# Reading a designed interface on a YceI-like protein, one variant at a time

Q: What stands out on this target surface?

A: A proline, held in a short helix between two isoleucines, offers a binder a rigid, greasy foothold. Nearby lie a lysine-bearing loop and an alanine-glycine-leucine-proline stretch. The target is a lipid/polyisoprenoid-binding YceI-like domain protein from Psychrosphaera; the binder is an 87-residue minibinder. All structures and binding effects here are computed, judged in silico by how a model rates the interface; nothing is measured.

Target sequence: MTMKLSASLLLPLMFVSASSFADWTLNNDKSNLNFISVKKSAVVEVHHFKTLTGTVEDKSGKTSIEIDLTSPETMIPIRNDRLQSMLFQTDMYPKAIIMAKVDAKKVNQLKSGQSFQDKQTLTLDLHGVKKLFVADIQVTKLAANVINVSSVKPIVLNAADFKLVEGINALRDIAGLPSITTQVPVTFNLVFDAK

Starting design: SELRRIRREFRRLMRAFRRLIRIDIEEIGKKLMLKLETKFVKRLIRLRRFIKYVYEELKKEGGDSKDIKRLEKMLEKLEDVGIYFVI

The predicted pose of the binder on its target:
Amino acid sequence: MTMKLSASLLLPLMFVSASSFADWTLNNDKSNLNFISVKKSAVVEVHHFKTLTGTVEDKSGKTSIEIDLTSPETMIPIRNDRLQSMLFQTDMYPKAIIMAKVDAKKVNQLKSGQSFQDKQTLTLDLHGVKKLFVADIQVTKLAANVINVSSVKPIVLNAADFKLVEGINALRDIAGLPSITTQVPVTFNLVFDAK
Amino acid sequence: SELRRIRREFRRLMRAFRRLIRIDIEEIGKKLMLKLETKFVKRLIRLRRFIKYVYEELKKEGGDSKDIKRLEKMLEKLEDVGIYFVI
């Protein structure tokens, strides 16, 4: 009596591979996500993260964007280090994750050079906390295989919502400042390439 | 605790700050720059705490108004330096 290998065992493995395949991939080199800090109510600086990854499933519109919180760029090494160790706590929370379900029909109907604006619901998972936002975005088909997604208006994060106020206050106290603003504007310009 | 010592350490810190911000990070690398910045910020925090302590004590005692104003200006300047090292 020889045990037969079931064809159904191979089919689940093939379906898992096919279903996990992303149709659109974020182009990190052409993408940017900025956040803005305000010190003493008047000193404004713009920072970004060097490393973003992301996928959009063509059929479902399922979107996942990862922000590498170990990659902030403020042009000053001690700032980058303190963001990781004192604010984001990247040994525990190395990534922020944005999840959304985009309107796949609207995206797939775009011809090169066309765009639409929309109010997109997204979930931000940051510092162990998930929160819903509505983002004003513009989606543009740059070429047959290239899509751009940009913020039309900044998204304003409240640090208190993500348990980040203690980290901001620790940074404030190190510098001896009277304040660092806990509302943080965020903008993005994301480029996705089709496979 | 002595005002003369505070003035000397303040001037030394300000010179160290000016040298630090002029370093070419491309020449020494991010790792060494981070070490220098960390060492400097520790000096900044210690001196700011000491100046603030003396300032508050002089205010309580009704100390010389010129000395109080001088310490206040030092604290303001240290705040400007501190801005450089945080987001």
């Amino acid at each position: 009596m020889t045990m037969k290998l079931s064809a159904s065992l191979l089919l689940p493995l093939m379906f898992v591979s096919a279903s996990s395949f992303a149709d659109w991939t974020l182009n990190n080199d052409k993408s940017n996500l900025n956040f803005i800090s305000v010190k003493k109510s008047a000193v404004v600086e713009v920072h970004h993260f060097k490393t973003l990854t992301g996928t959009v499933e063509d059929k479902s519109g399922k979107t996942s964007i990862e922000i590498d919180l170990t990659s902030p760029e403020t042009m000053i090494p001690i700032r980058n280090d303190r963001l990781q160790s004192m604010l984001f706590q990247t040994d525990m929370y190395p990534k922020a994750i944005i999840m959304a379900k985009v309107d796949a029909k609207k995206v797939n109907q775009l011809k090169s050079g066309q765009s639409f604006q929309d109010k997109q619901t997204l979930t931000l998972d940051l510092h162990g906390v998930k929160k819903l936002f509505v983002a004003d975005i513009q989606v543009t088909k740059l070429a047959a295989n290239v899509i751009n997604v940009s913020s039309v208006k900044p998204i304003v994060l409240n640090a208190a919502d993500f348990k980040l106020v203690e980290g901001i206050n620790a940074l404030r106290d190190i510098a001896g400042l009277p304040s660092i603003t806990t509302q943080v504007p965020v903008t993005f310009n994301l480029v996705f390439d089709a496979k | 605790s002595e005002l003369r010592r505070i003035r000397r350490e303040f001037r030394r810190l300000m010179r160290a700050f000016r040298r630090l911000i002029r370093i070419d990070i491309e020449e020494i690398g991010k790792k060494l720059m981070l070490k220098l910045e960390t060492k400097f910020v520790k000096r900044l925090i210690r001196l700011r705490r000491f100046i603030k302590y003396v300032y508050e004590e002089l205010k309580k005692e009704g100390g010389d108004s010129k000395d109080i104003k001088r310490l206040e200006k030092m604290l303001e300047k240290l705040e400007d330096v501190g801005i450089y090292f945080v987001i």

The proline is target P77, between I76 and I78. In the starting model, binder helix 2 lies against it, while helix 3 and the C-terminal loop reach target K39, K40 and L171. Each variant below is built on the parent sequence, meaning the best-rated design up to that point.

## 1. K39→R and Y84→K

Q: What happens when K39 on helix 2, which has no steady target contact, becomes arginine, and Y84 on helix 3, which touches target I76 and makes a backbone H-bond to target R79, becomes lysine?

A: The variant is predicted to strengthen binding, so both mutations enter the parent sequence. K84 keeps the backbone bond but loses I76. Elsewhere V86 gains target I174 and L177, while D80 loses its salt bridge with target K40. Contacts are traded rather than simply added, so they don't explain the gain.

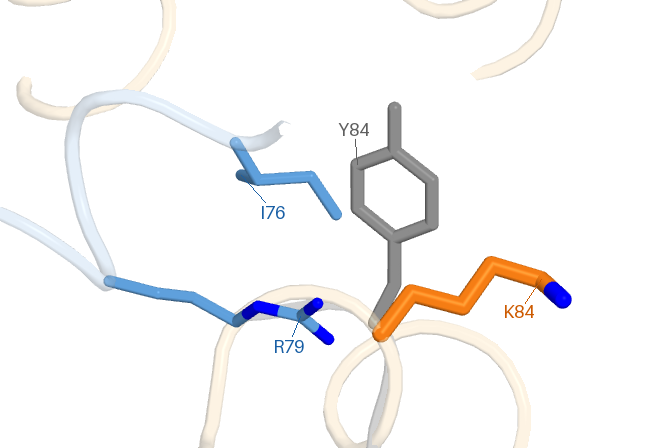
Close-up of Y84→K, with the old side chain gray, the new one orange and target residues I76 and R79 blue. In every panel, a dashed line is a polar contact in that particular model; a bond that most other predictions lack is treated as absent in the text.

## 2. V86→Y

Q: V86, in the C-terminal loop, touches target L171, I174, A175 and L177, and its backbone bonds to target K39. Does a tyrosine fit here?

A: The predicted effect is strongly negative, and the parent sequence is unchanged. Y86 keeps the K39 backbone bond, but of the four side-chain neighbors only A175 remains. The likely reason is size: a bulky ring seems a poor match for a spot that held a small valine.

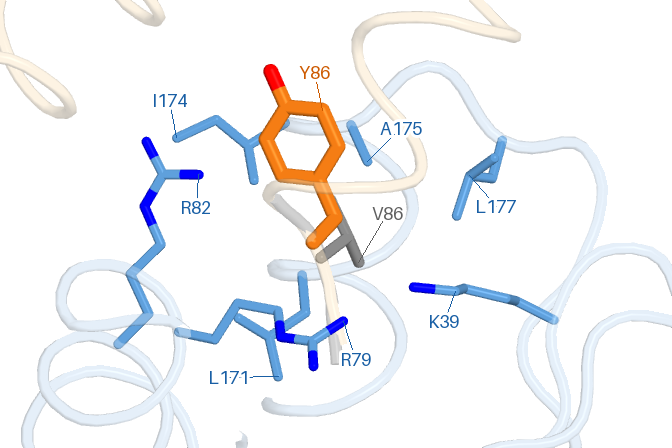
Close-up of V86→Y beside target residues K39, L171, I174, A175 and L177.

## 3. K30→I, E37→M, I45→A and R48→F

Q: Four helix 2 residues change together. K30 pairs with target E73 but sits near target K50; E37 touches target P77 and I78 and its side chain H-bonds to the I78 backbone; I45 touches target I174; R48 H-bonds to the backbone of target D173, I174 and A175. What follows?

A: By the model, this variant is far less likely to bind, and it is dropped. The complex has no reliable predicted placement, so new contacts can't be read. Methionine cannot replace the side-chain H-bond of E37, which may contribute, but the four effects can't be separated.

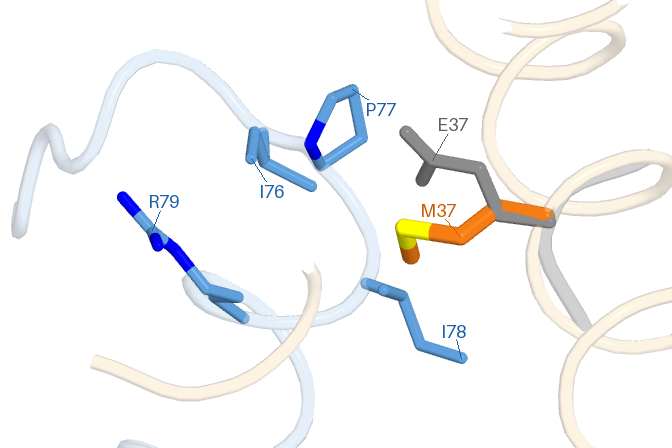
Close-up of E37→M, laid onto the earlier design's pose, near target residues P77 and I78.

## 4. E37→D, V41→E, R48→I and E79→S

Q: Here E37 and R48, with the contacts just described, change alongside V41, which rests on target I78 from helix 2, and E79 on helix 3, which forms a salt bridge with target K40 and touches L177. Can the interface absorb this?

A: Binding is predicted to weaken severely, and the parent sequence stands. Again the model offers no trustworthy pose. A charged glutamate at 41 probably suits greasy I78 badly, though any of the four mutations could be responsible.

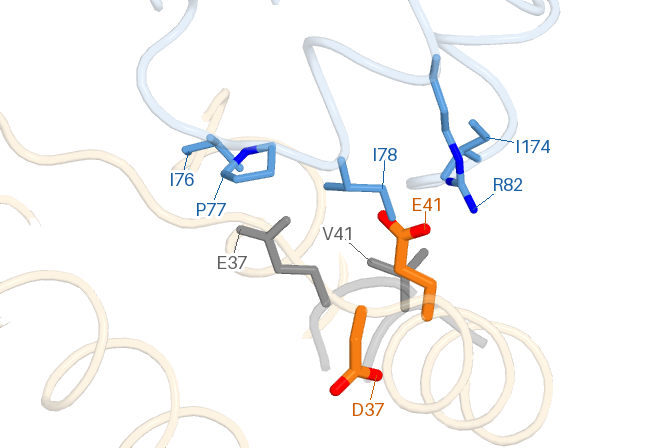
Close-up of V41→E and E37→D, laid onto the earlier design's pose, near target residues P77 and I78.

## 5. T38→M and I83→D

Q: T38 on helix 2 only grazes target I78. I83 on helix 3 touches target K39, K40, V43 and L177, and its backbone bonds to K39. What if they become methionine and aspartate?

A: The predicted effect is again strongly negative; neither mutation is kept. No dependable pose emerges. Small, charged aspartate probably can't replace isoleucine's nonpolar contact with V43 and L177, but the pair leaves the blame unassigned.

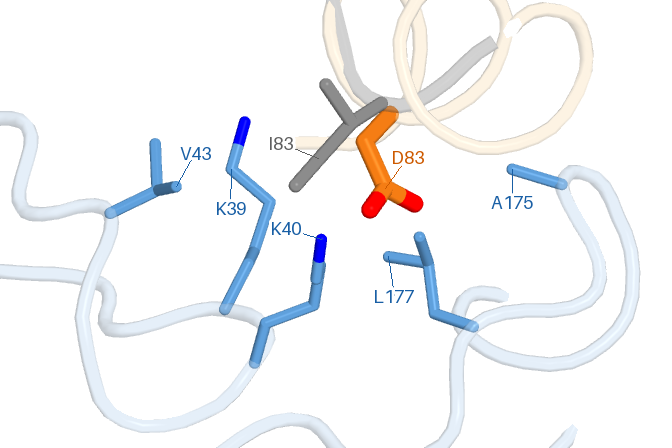
Close-up of I83→D, laid onto the earlier design's pose, with target residues K39, K40, V43 and L177.

## 6. I25→S, E37→R, E79→Q and I87→K

Q: I25, in a loop, touches target P77. I87, the last residue, nestles against target F35, H47 and L83 and makes backbone H-bonds to S37 and H47. They change together with E37 and E79. How does the variant fare?

A: It is much less likely to bind, by the model, and the parent sequence carries on. The contacts are unreadable once more. Lysine's charge is probably unwelcome beside F35 and L83, yet three other mutations share the result.

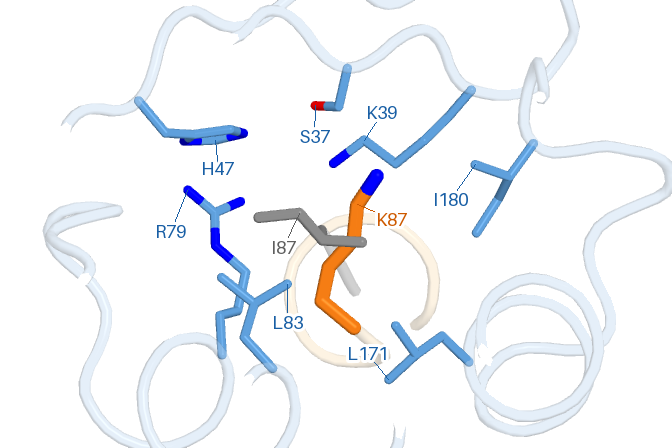
Close-up of I87→K, laid onto the earlier design's pose, with target residues S37, H47, L83 and L171.

## 7. K30→R and D80→E

Q: Both mutations preserve charge. K30 pairs with target E73 near like-charged K50, and D80 on helix 3 lies only loosely against target K40. Does so mild a change matter?

A: The model expects weaker binding, though without a collapse, and the parent sequence stays. R30 keeps both the E73 pairing and the nearby K50; E80 has no steady contact, and I87 loses its bond to H47. These small shifts don't clearly explain the drop.

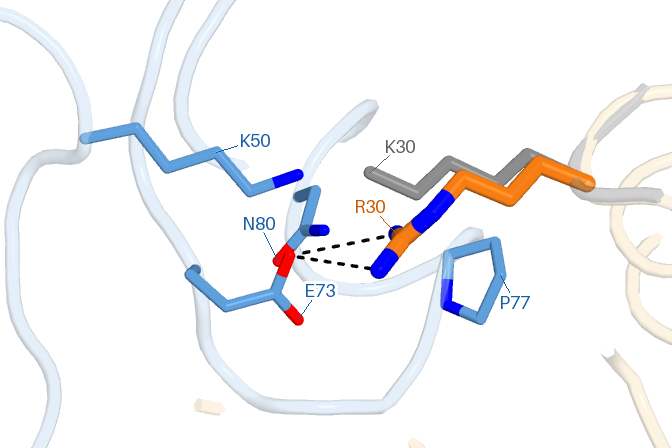
Close-up of K30→R with target residues K50, E73 and P77.

## 8. E37→Y and V86→D

Q: Position 86 now tries an acid in place of the valine that touches target L171, I174, A175 and L177, while E37, bonded to the I78 backbone, becomes tyrosine. What is the result?

A: Binding is predicted to weaken greatly, so neither mutation is adopted. There is no reliable pose to inspect. A charged aspartate likely sits poorly among those nonpolar neighbors, but the tyrosine may be equally at fault.

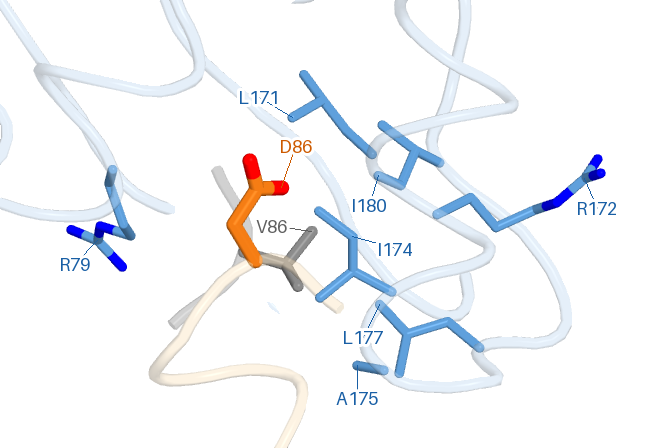
Close-up of V86→D, laid onto the earlier design's pose, with target residues L171, I174, A175 and L177.

## 9. L34→P and F85→L

Q: L34, within helix 2, touches target P77, I78 and D81. F85 on helix 3 touches target I76 and I78. What do proline and leucine do in their places?

A: This variant is far less likely to bind, in the model's view, and is set aside. Its pose is not dependable. Proline generally disrupts a helix, a probable cause here, although the loss of the aromatic ring at 85 can't be excluded.

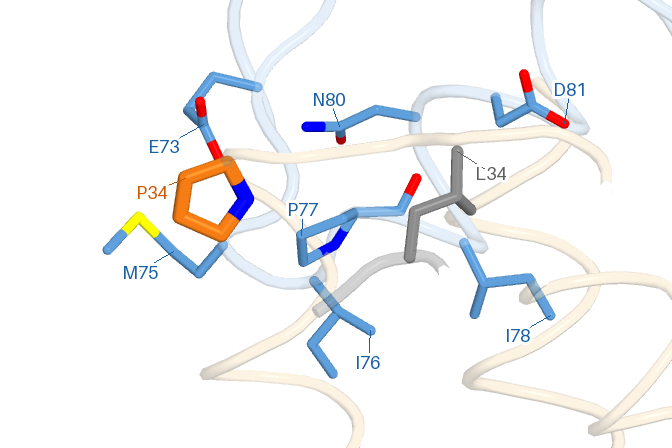
Close-up of L34→P, laid onto the earlier design's pose, with target residues P77, I78 and D81.

## 10. L34→K and I87→K

Q: Two greasy contacts, L34 on target P77, I78 and D81 and I87 on target F35, H47 and L83, both become lysine. Can the surface accept them?

A: The predicted effect is heavily negative, and the parent sequence is retained. The model settles on no credible arrangement. Charge replacing nonpolar side chains is the likely trouble, with no way to weigh one site against the other.

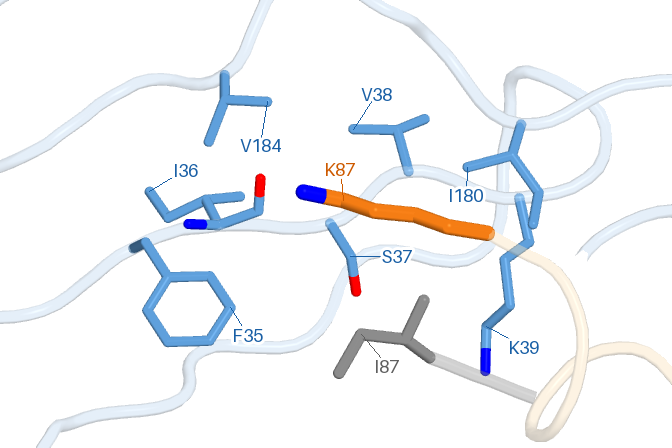
Close-up of I87→K, laid onto the earlier design's pose, with target residues F35, S37 and K39.

## 11. L34→K and R48→H

Q: L34→K returns, now with R48→H. R48's side chain H-bonds to the backbone of target D173, I174 and A175 and touches G176. Does this pairing do any better?

A: No: binding is again predicted to weaken sharply, and nothing is carried forward. New contacts can't be trusted. Lysine among L34's nonpolar neighbors is a plausible cause, but this variant alone can't clear the histidine.

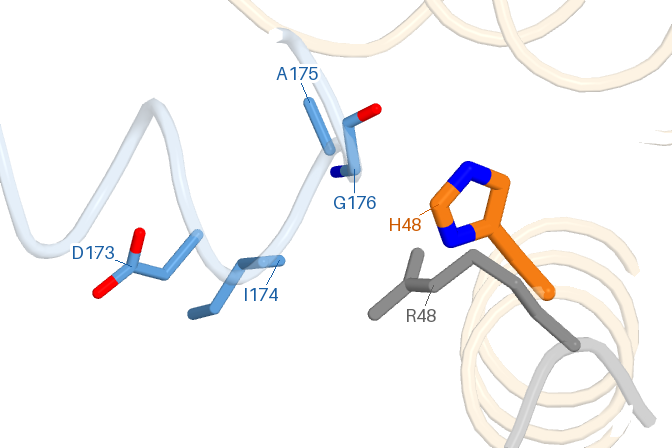
Close-up of R48→H with target residues D173, I174, A175 and G176.

## 12. V86→T

Q: Position 86 is tested alone again, with threonine replacing the valine that touches target L171, I174, A175 and L177. What does a small polar side chain do?

A: The variant is predicted to strengthen binding, and T86 joins the parent sequence. Its side chain H-bonds to the L171 backbone, and its own backbone bonds to target K39 and R79. Threonine is close to valine in size but can H-bond, which probably accounts for the gain.

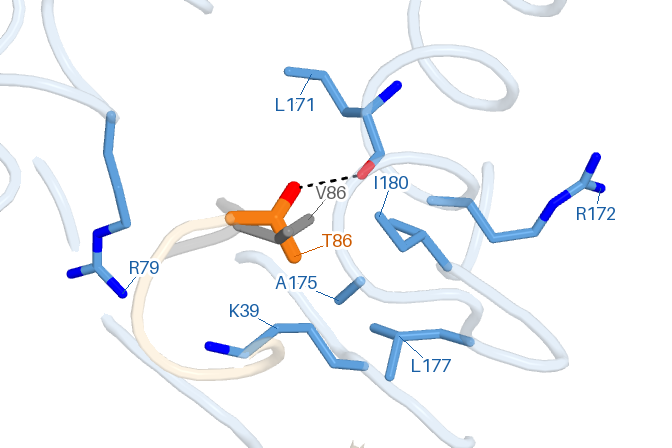
Close-up of V86→T with target residues K39, R79, L171, A175 and L177.

## 13. L44→I and F85→Y

Q: L44 on helix 2 has no steady target contact, while F85 touches target I78. What do isoleucine and tyrosine bring?

A: By the model, this variant is more likely to bind, and both mutations are kept. I44 still makes no steady contact; Y85 touches I76 as well as I78, and K84 also gains I76. Tyrosine keeps the aromatic ring, which may help, though the pair is not separated.

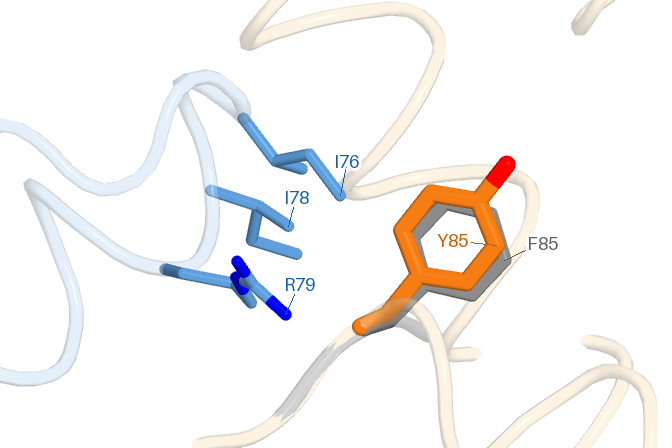
Close-up of F85→Y with target residues I76, I78 and R79.

## 14. K30→E, V41→M, I44→H and I83→E

Q: K30 pairs with target E73 near K50, V41 touches target I78, I44 has no steady contact, and I83 touches target K39, K40, V43 and L177. What if all four change?

A: The predicted effect is positive, and all four enter the parent sequence. E83 forms a salt bridge with K40 while giving up V43 and L177. M41 stays on I78, H44 lightly meets A175, and E30 touches P77 despite like-charged E73 nearby. Opposite charges at 83 and K40 may help, but no mutation can claim the gain alone.

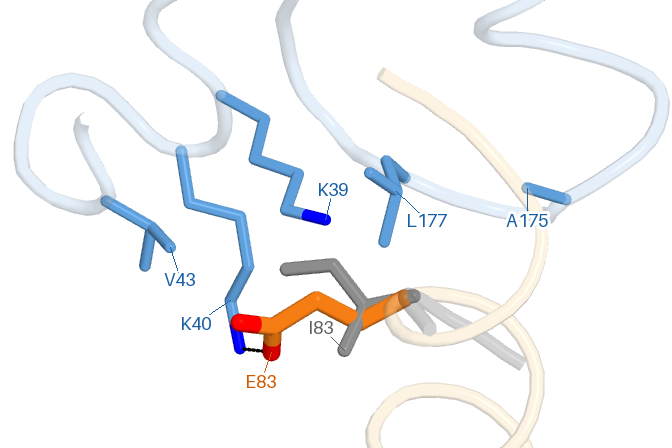
Close-up of I83→E with target residues K39, K40, V43 and L177.

## 15. I45→Y and R48→H

Q: I45 touches target I174, and R48 H-bonds to the backbone of target D173 and I174 while touching G176. Do tyrosine and histidine change the picture?

A: Predicted binding is essentially unchanged, so the parent sequence keeps I45 and R48. Y45 remains on I174; H48 keeps G176 but loses both H-bonds. E79 gains target P178, which may offset part of that loss.

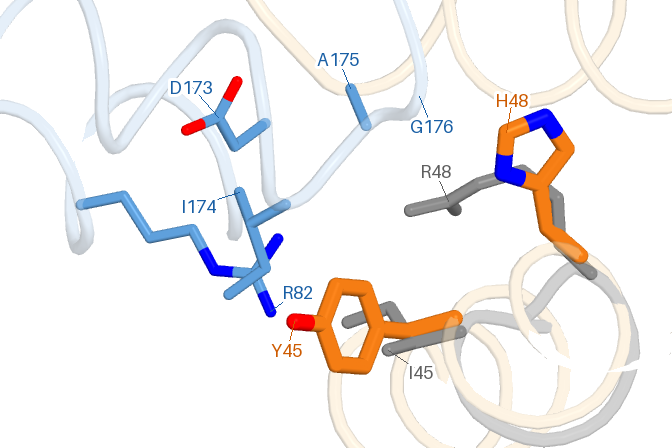
Close-up of R48→H and I45→Y with target residues D173, I174 and G176.

## 16. M33→A and E83→R

Q: M33 on helix 2 touches target P77, and E83 holds its salt bridge with target K40. What happens when the first shrinks and the second reverses its charge?

A: Binding is predicted to weaken drastically, and the parent sequence remains. A33 hardly reaches P77. R83 keeps its backbone bond to K39 and touches V43 and L177, but now sits near like-charged K40. Lost bulk and repulsion are both plausible causes, and they can't be separated.

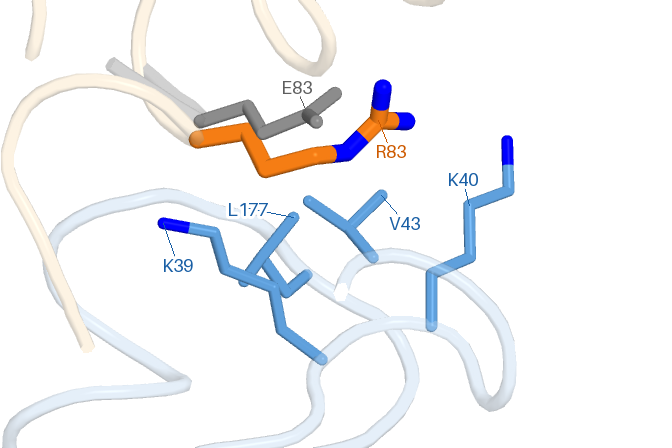
Close-up of E83→R with target residues K39, K40, V43 and L177.

## The final design

Q: Which sequence stands at the end?

A: The parent sequence from variant 14 is the overall best, and its predicted binding is far stronger than the starting design's. It carries K30→E, K39→R, V41→M, L44→H, I83→E, Y84→K, F85→Y and V86→T.

Final design: SELRRIRREFRRLMRAFRRLIRIDIEEIGEKLMLKLETRFMKRHIRLRRFIKYVYEELKKEGGDSKDIKRLEKMLEKLEDVGEKYTI

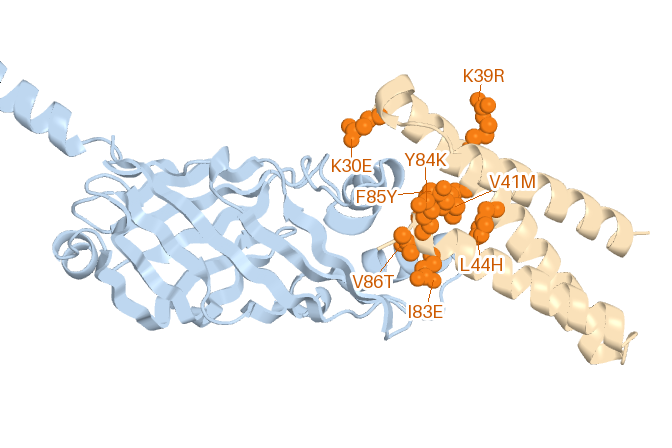
The whole final complex, with the target pale blue, the binder pale orange and the side chains that differ from the start shown as orange spheres.

## What this target wants from a binder

Q: Which positions carry the interface, and what should each hold?

A: The predictions favor nonpolar side chains facing target P77 and I78: L34, M33 and I25, with methionine accepted at 41. Every variant replacing L34 is predicted to do far worse, though always with a partner mutation. E37 looks similar: methionine, aspartate, arginine and tyrosine all appear in failing combinations, so keeping the glutamate is the cautious choice.

Position 86 gives the clearest lesson, because two mutations were tested there alone: threonine helps and tyrosine hurts. Something small that can H-bond seems best. Near target K40, acids at 79, 80 and 83 fit the charge, but aspartate at 83 appears in a failing pair, so not every acid is safe. An aromatic residue at 85 and a nonpolar one at 87 are also favored, on less certain evidence.

Q: What is best avoided?

A: The predictions advise against lysine at 34 or 87, proline inside helix 2 and bulk at 86. Arginine at 83 is suspect. R48 seems more forgiving, since histidine there, alongside I45→Y, leaves the prediction about level.